Q: The target is a bacterial HNH domain-containing protein, possibly just one domain of it.

Its sequence is: MSGTCELCGRERELTFHHLIPRTTHRNKWFKKNFTRDELNRGLDLCRDCHSAIHTFIPNEKHLGRDFNTREKLLEHPELARFVEWVAHRGGKQRYRMRGGAPRR

The starting minibinder, 83 residues long, is: MTLEELMDLFEAMATGAPEEFGAKFFAVYDRLRRAGKPSKGQLKELLRYLKREYRRHRSRFDRSFARFQRAAIRALEAFIRAQ

Predicted starting complex, target first:
């Protein structure tokens, strides 16, 4: 399903990101601190932004504890710079080299 | 290769790589642009980062991307040798 990415704002095919990753939902601390509805909240993101979250914040408990809203995610400096970059980058094409051998 | 050319390469890889891997190349690009004139030590640290990421993603899931990862490592190695 395509639509507006909730981080970068581009019109892209979207995937769902749980703000509190599903792998944490059986953890006692998360069960104690969040309702079922809160555990199931998420954002519809393009694949670039969804993957970037896990690249910059790979520890899922850290992600779910400290970055569990859109606003908190955008406070992460590297993620925020990535989101701004992908939103405004000129090139949207796959990598290629003009005049030389392709992809090396 | 100039630093600007190296940065352009990593930005292009971040743009052109499969979407699930773009952020890894962006991380290198972003650190290079923020450093301005990275020291040889900083460059070697980035190389260690790339090599760790390559090893971490040596699963079947990451196989389609291995060529980009090897090219990125080789480019940074060549740049460091020229310094």
């Amino acid at each position: 399903m395509s639509g507006t990415c909730e981080l970068c704002g581009r019109e892209r095919e979207l995937t769902f990101h749980h703000l509190i990753p599903r792998t944490t939902h059986r953890n006692k601390w998360f069960k104690k601190n969040f309702t079922r509805d809160e555990l199931n909240r998420g954002l519809d993101l393009c694949r670039d932004c969804h993957s970037a979250i896990h690249t910059f914040i790979p520890n899922e408990k850290h992600l779910g504890r400290d970055f569990n809203t859109r606003e908190k995610l955008l406070e992460h400096p590297e993620l925020a710079r990535f989101v701004e970059w992908v939103a405004h980058r000129g090139g949207k094409q796959r990598y290629r080299m003009r005049g030389g051998a392709p992809r090396r | 290769m100039t630093l600007e050319e190296l940065m352009d390469l990593f930005e292009a890889m971040a743009t052109g790589a499969p979407e699930e891997f773009g952020a890894k190349f962006f991380a290198v690009y972003d650190r290079l642009r923020r450093a301005g004139k990275p020291s040889k030590g900083q460059l070697k640290e980035l190389l260690r980062y790339l090599k760790r990421e390559y090893r971490r993603h040596r699963s079947r899931f990451d196989r389609s991307f291995a060529r980009f990862q090897r090219a990125a490592i080789r480019a940074l190695e060549a740049f460091i040798r020229a310094q």

What is the site like?

A: It is mostly helical, with the target's aromatic F56, F82 and W85 among charged residues such as R47, D48, E78 and R81. A target loop adds Y95 and M97. All structures and binding effects here are model predictions, so experiments might show something different.

Q: What does R34Y do to the starting binder?

A: Predicted affinity falls sharply. In helix 2, the binder's R34 lies against target R81 despite their shared positive charge. Tyrosine removes that repulsion, yet the candidate has no reliable pose, so the contacts leave the loss unexplained.

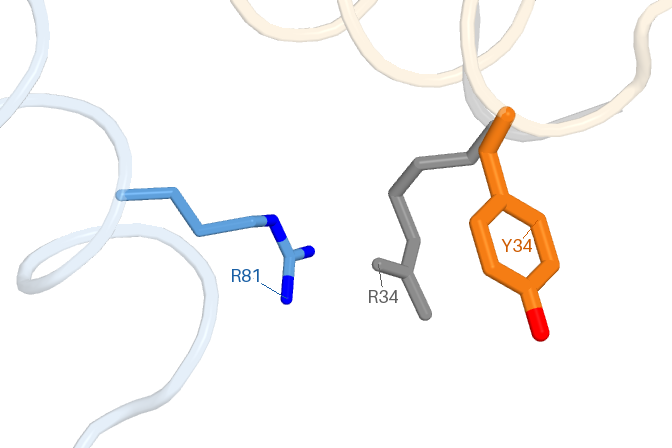
R34Y is overlaid on the earlier pose near target R81, with the old side chain gray, the new one orange and target residues blue. These views use one predicted model apiece and draw its polar contacts as dashes; only those that persist from model to model count as bonds in the text.

Q: How about M13Y with T15D, in helix 1?

A: This candidate is far less likely to bind, by the model. Binder M13 has no steady partner and T15 rests on target R89, but after the replacements the binder cannot be placed with confidence. Either could be responsible.

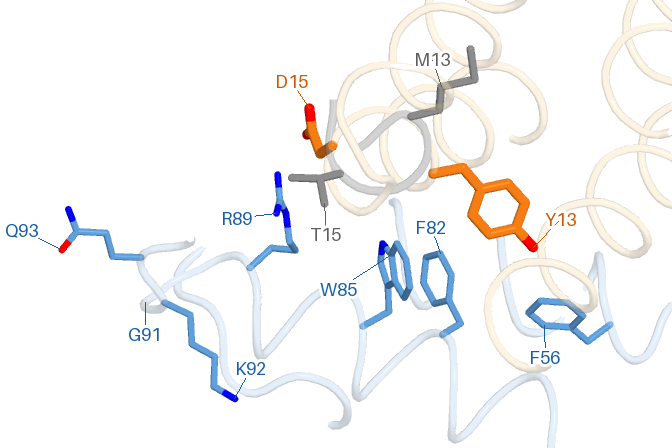
T15D and M13Y are shown with target residues including F82, W85 and R89.

Q: And T15A with E20G?

A: The modelled interaction gets stronger, and this becomes the parent sequence on which candidates are built and judged. Binder position 15 moves from target R89 to W85. In the binder's loop, E20 gives up a salt bridge with target R47, while G20 makes backbone hydrogen bonds to target D48 and S51. Having no side chain may let glycine approach closely. The pose also shifts and binder F68 meets target M97, though neither replacement can take sole credit.

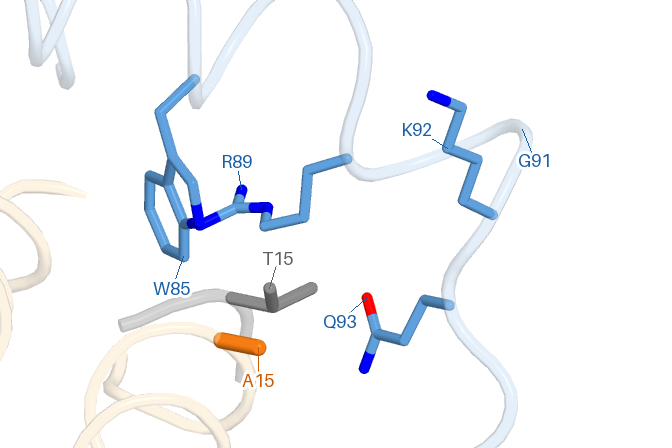
T15A is shown with target residues including W85 and R89.

Q: What happens with A14F and F68I?

A: Together they are predicted to weaken binding greatly. In helix 1, A14 touches target W85, and phenylalanine reaches target F82 and V86 as well. However, binder E11 loses its hydrogen bond to W85, and binder A15 loses its contact there. In helix 4, I68 keeps none of F68's packing against target M97 and P102. The added contacts apparently fail to repay these losses.

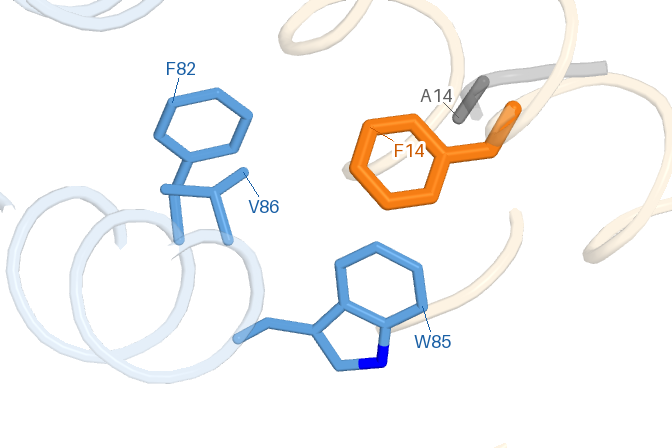
A14F appears beside target F82, W85 and V86.

Q: What about the aromatic replacements F26W and F68Y?

A: Predicted affinity falls steeply. In the parent sequence, F26 of helix 2 nestles against target R81, F82 and W85, while binder F68 meets target M97 and P102. No dependable pose emerges afterward. The larger indole or the added hydroxyl may fit poorly.

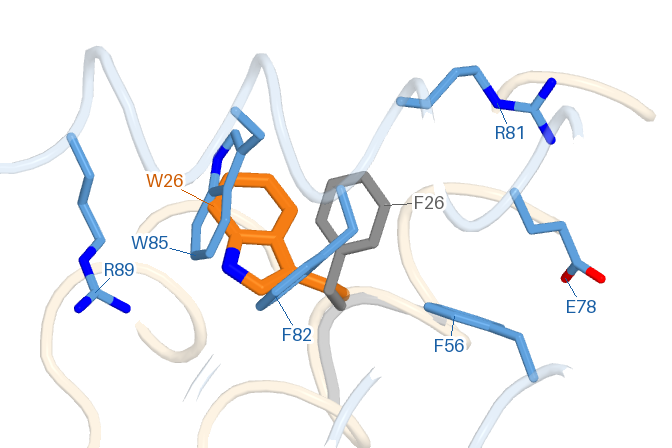
F26W is laid onto the earlier pose near target R81, F82 and W85.

Q: How do K24P and D30S fare, both in helix 2?

A: The pair is computed to be favorable and joins the parent sequence. K24 only grazes target T55, whereas proline's compact ring packs against it. D30 forms a salt bridge with target R81 but sits near the negative target E78. Neutral serine gives up both interactions and just brushes R81. Binder R31 now packs against E78, and binder R33 no longer sits close to R81, so reduced repulsion may contribute. Meanwhile, binder A23 and F68 lose contact with target F56 and M97, respectively.

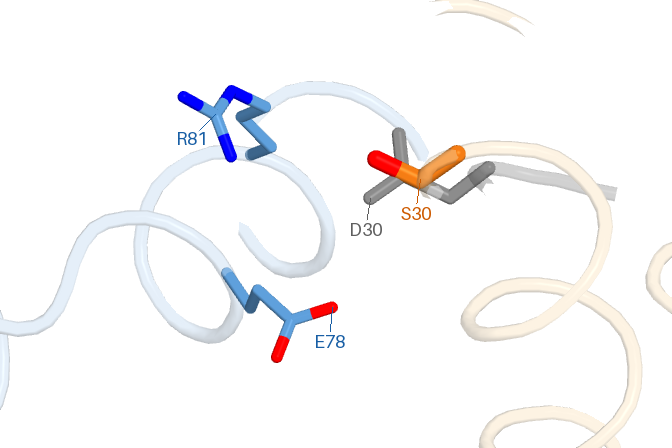
D30S is shown with target E78 and R81.

Q: What follows from L9K and E19K?

A: By the model, binding becomes much less likely. L9 in helix 1 has no consistent target contact, while binder loop residue E19 lies against target R47 and near D48. Lysine might suit D48 but repel R47, and a charge at position 9 might disturb the binder's fold. With no trustworthy pose, both remain guesses.

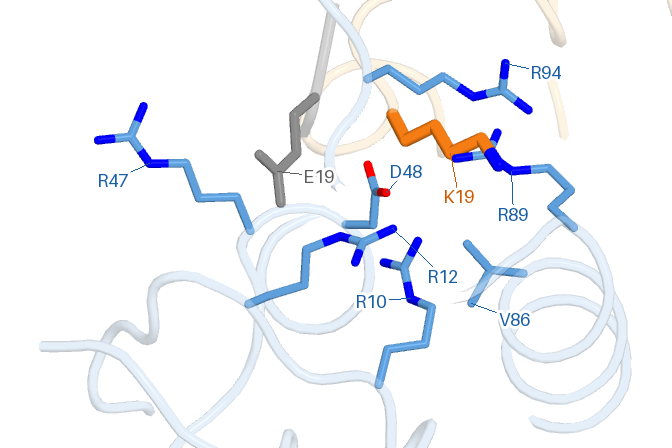
E19K is overlaid on the earlier pose with target residues including R12, R47 and D48.

Q: And G20E with R67K?

A: The modelled interaction gets much weaker. Binder G20 hydrogen-bonds through its backbone to target D48 and S51, whereas R67 in helix 4 has no steady partner. The candidate finds no settled pose. Restoring glutamate could crowd the loop and repel D48, although its effect is not isolated.

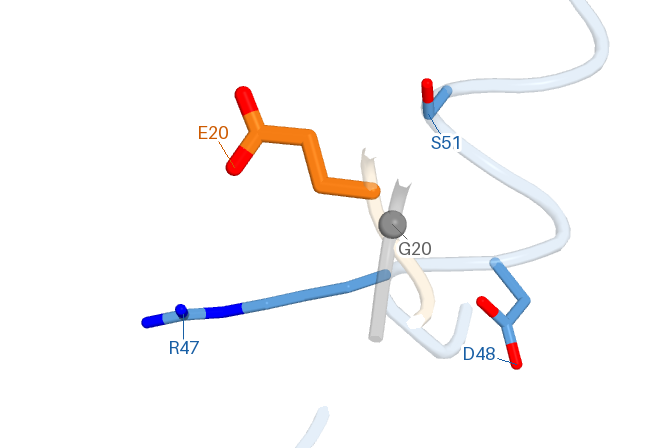
G20E is laid onto the earlier pose beside target R47, D48 and S51.

Q: What do G22W and E53I do?

A: They are computed to be highly unfavorable. G22 in helix 2 only skims target F82, as E53 in helix 3 does target T55. The candidate's placement is uncertain, but there may simply be no room for tryptophan where glycine sits.

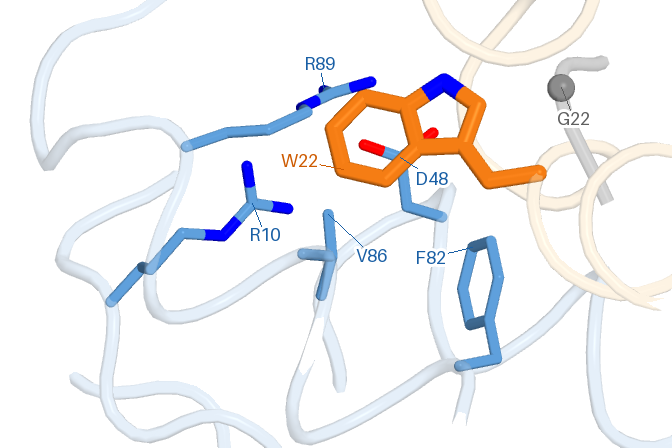
G22W is overlaid on the earlier pose with target residues including D48, F82 and V86.

Q: How about A12I with R67Y?

A: Predicted affinity falls. These positions, in helices 1 and 4, make no steady target contact before or after. Still, the pose shifts and binder E11 stops packing against target W85, which suggests an indirect effect.

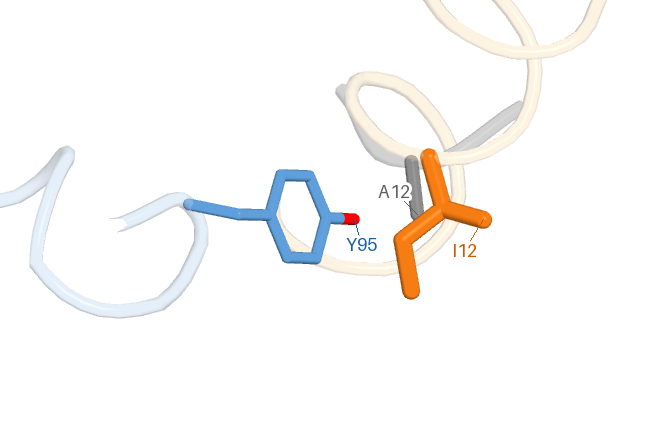
A12I is shown with target Y95, with the old binder laid onto the new pose.

Q: What is the result of A15E with A27I?

A: The pair is predicted to weaken binding markedly. Binder E15 retains alanine's contact with target W85 and adds a salt bridge to target R94. Position 27 in helix 2 stays against target F56, and binder F68 regains target M97. But binder E11 loses both its hydrogen bond and its packing with W85, and binder R31 stops packing on target E78. Those losses may outweigh the new salt bridge.

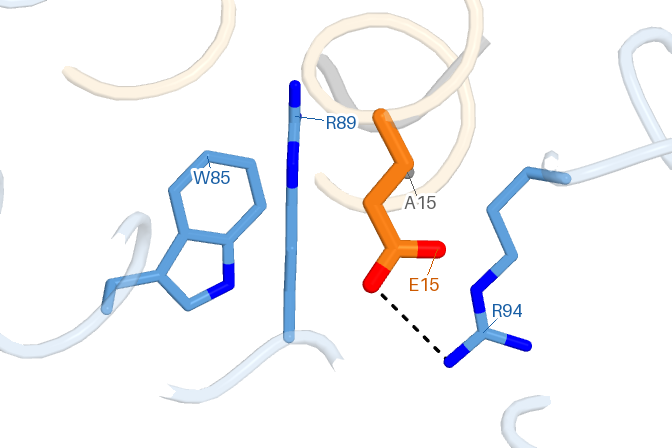
A15E appears with target W85, R89 and R94, with the old binder laid onto the new pose.

Q: And F26V alone?

A: The model makes this candidate far less likely to bind. The binder's F26 ring spans target R81, F82 and W85, and valine yields no reliable pose. Valine is also hydrophobic, but probably too short to fill that space.

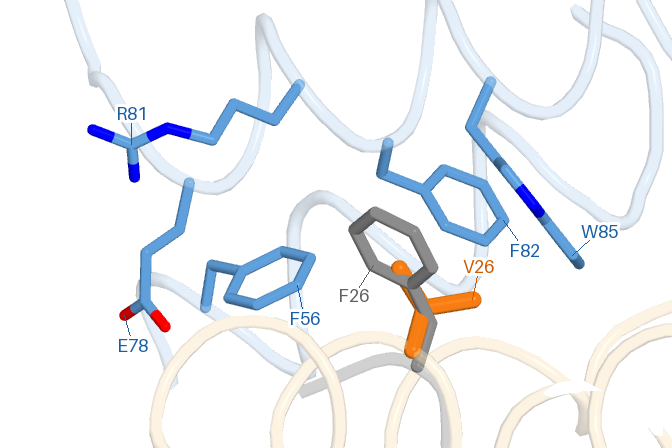
F26V is overlaid on the earlier pose near target R81, F82 and W85.

Q: What about F21I with F26I?

A: Predicted affinity falls a long way. Binder loop residue F21 only brushes target D48, while F26 occupies the patch just described. The new pose is uncertain. The result fits a need for phenylalanine at 26, though F21I may contribute.

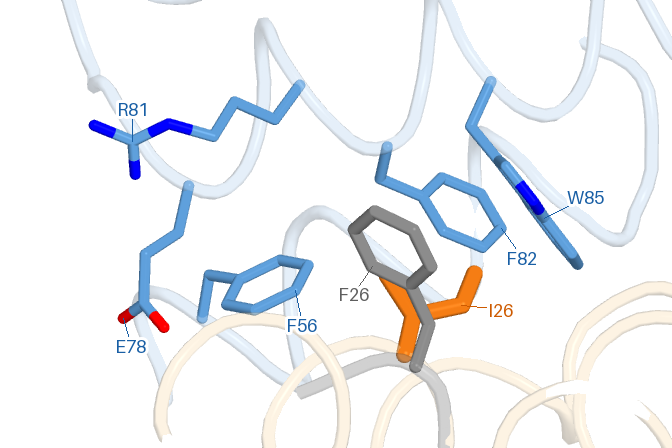
F26I is laid onto the earlier pose with target residues including R81, F82 and W85.

Q: What does A27L do?

A: Predicted affinity rises, and L27 enters the parent sequence. Alanine touches target F56, while leucine reaches target T55 too, plausibly covering that surface more fully. The pose shifts, with binder P24 leaving T55 and binder R34 no longer packing on target R81. Leucine generally suits helices better than isoleucine, but A27I comes paired with A15E, so the two cannot be compared cleanly.

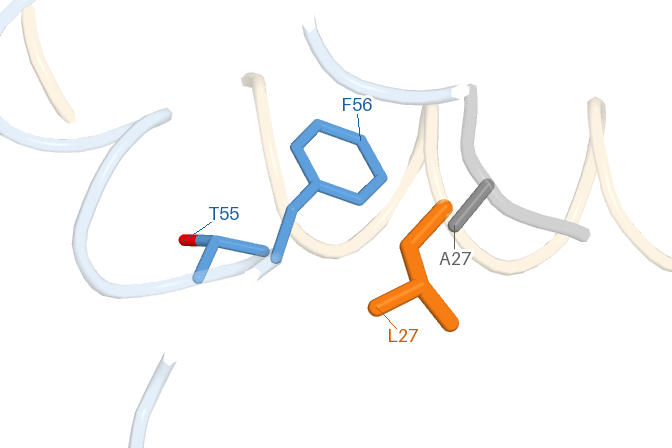
A27L is shown beside target T55 and F56.

Q: How do A14I and P18E fare?

A: The modelled interaction gets far weaker. Binder position 14 still touches target W85, and loop position 18 still has no steady partner. In the shifted pose, binder E19 gains a hydrogen bond to the backbone of target R47 and packs against target D48, but binder E11 and A15 lose hold of W85. As with A14F, extra bulk may displace these neighbors.

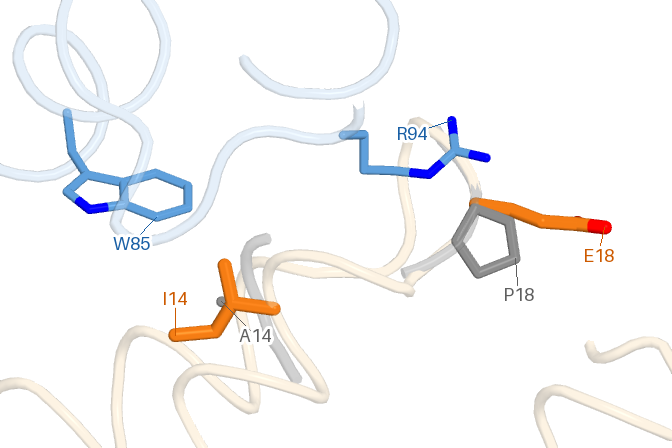
A14I and P18E are shown with target W85 and R94.

Q: And G20A with F65L?

A: This pair is computed to be strongly unfavorable. The pose shifts, and binder A20 merely grazes target D48, without glycine's backbone hydrogen bonds to D48 and S51. In helix 4, L65 loses F65's packing against target Y95. Either loss could matter.

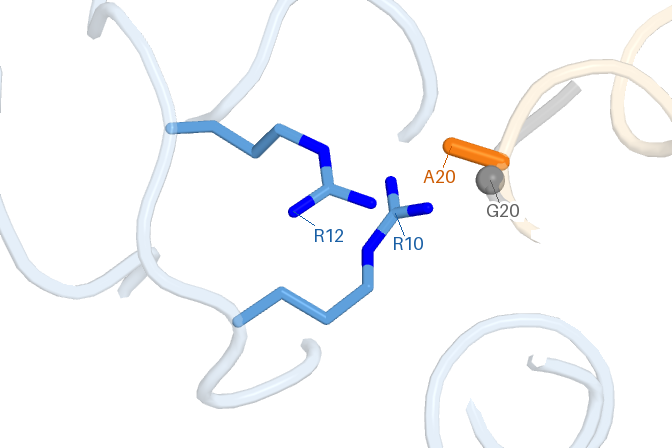
G20A appears with target R10 and R12, with the old binder laid onto the new pose.

Q: Which design ranks highest overall?

A: The one carrying T15A, E20G, K24P, A27L and D30S. By the model, it is far more likely to bind than the start, and its interface is predicted with confidence.

Its sequence is: MTLEELMDLFEAMAAGAPEGFGAPFFLVYSRLRRAGKPSKGQLKELLRYLKREYRRHRSRFDRSFARFQRAAIRALEAFIRAQ

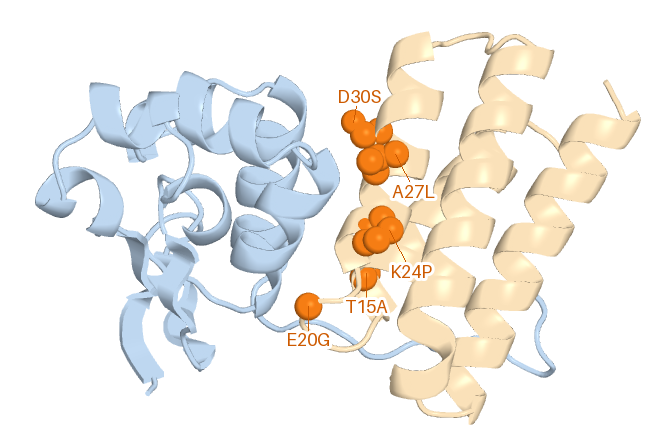
The whole complex shows the target in pale blue and the binder in pale orange, with side chains that differ from the start as orange spheres.

Q: So what does this target want from a binder?

A: The predictions favor a closely fitted hydrophobic face on helix 2. That means phenylalanine at 26 against target R81, F82 and W85, leucine at 27 against target T55 and F56, and alanine at 23 against target A52, T55 and F82. Single replacements support the choices at 26 and 27, while 23 is untested.

In helix 1, they favor small residues at 14 and 15, which leave binder E11 hydrogen-bonded to target W85. In the loop, they favor glycine at 20, offering its backbone to target D48 and S51. These preferences rest on paired replacements, as does the case for the binder's aromatic F65 and F68 against the target's Y95 and M97 loop. Binder D62 and S64 also meet Y95, and binder R31 forms a salt bridge with target E78.

The predictions argue against valine at 26 and tyrosine at 34 and, less directly, against tryptophan or isoleucine at 26, bulk at 14, 20 or 22, and acidic residues at 15. Above all, they disfavor new contacts that come at the expense of the binder's existing hold on target W85.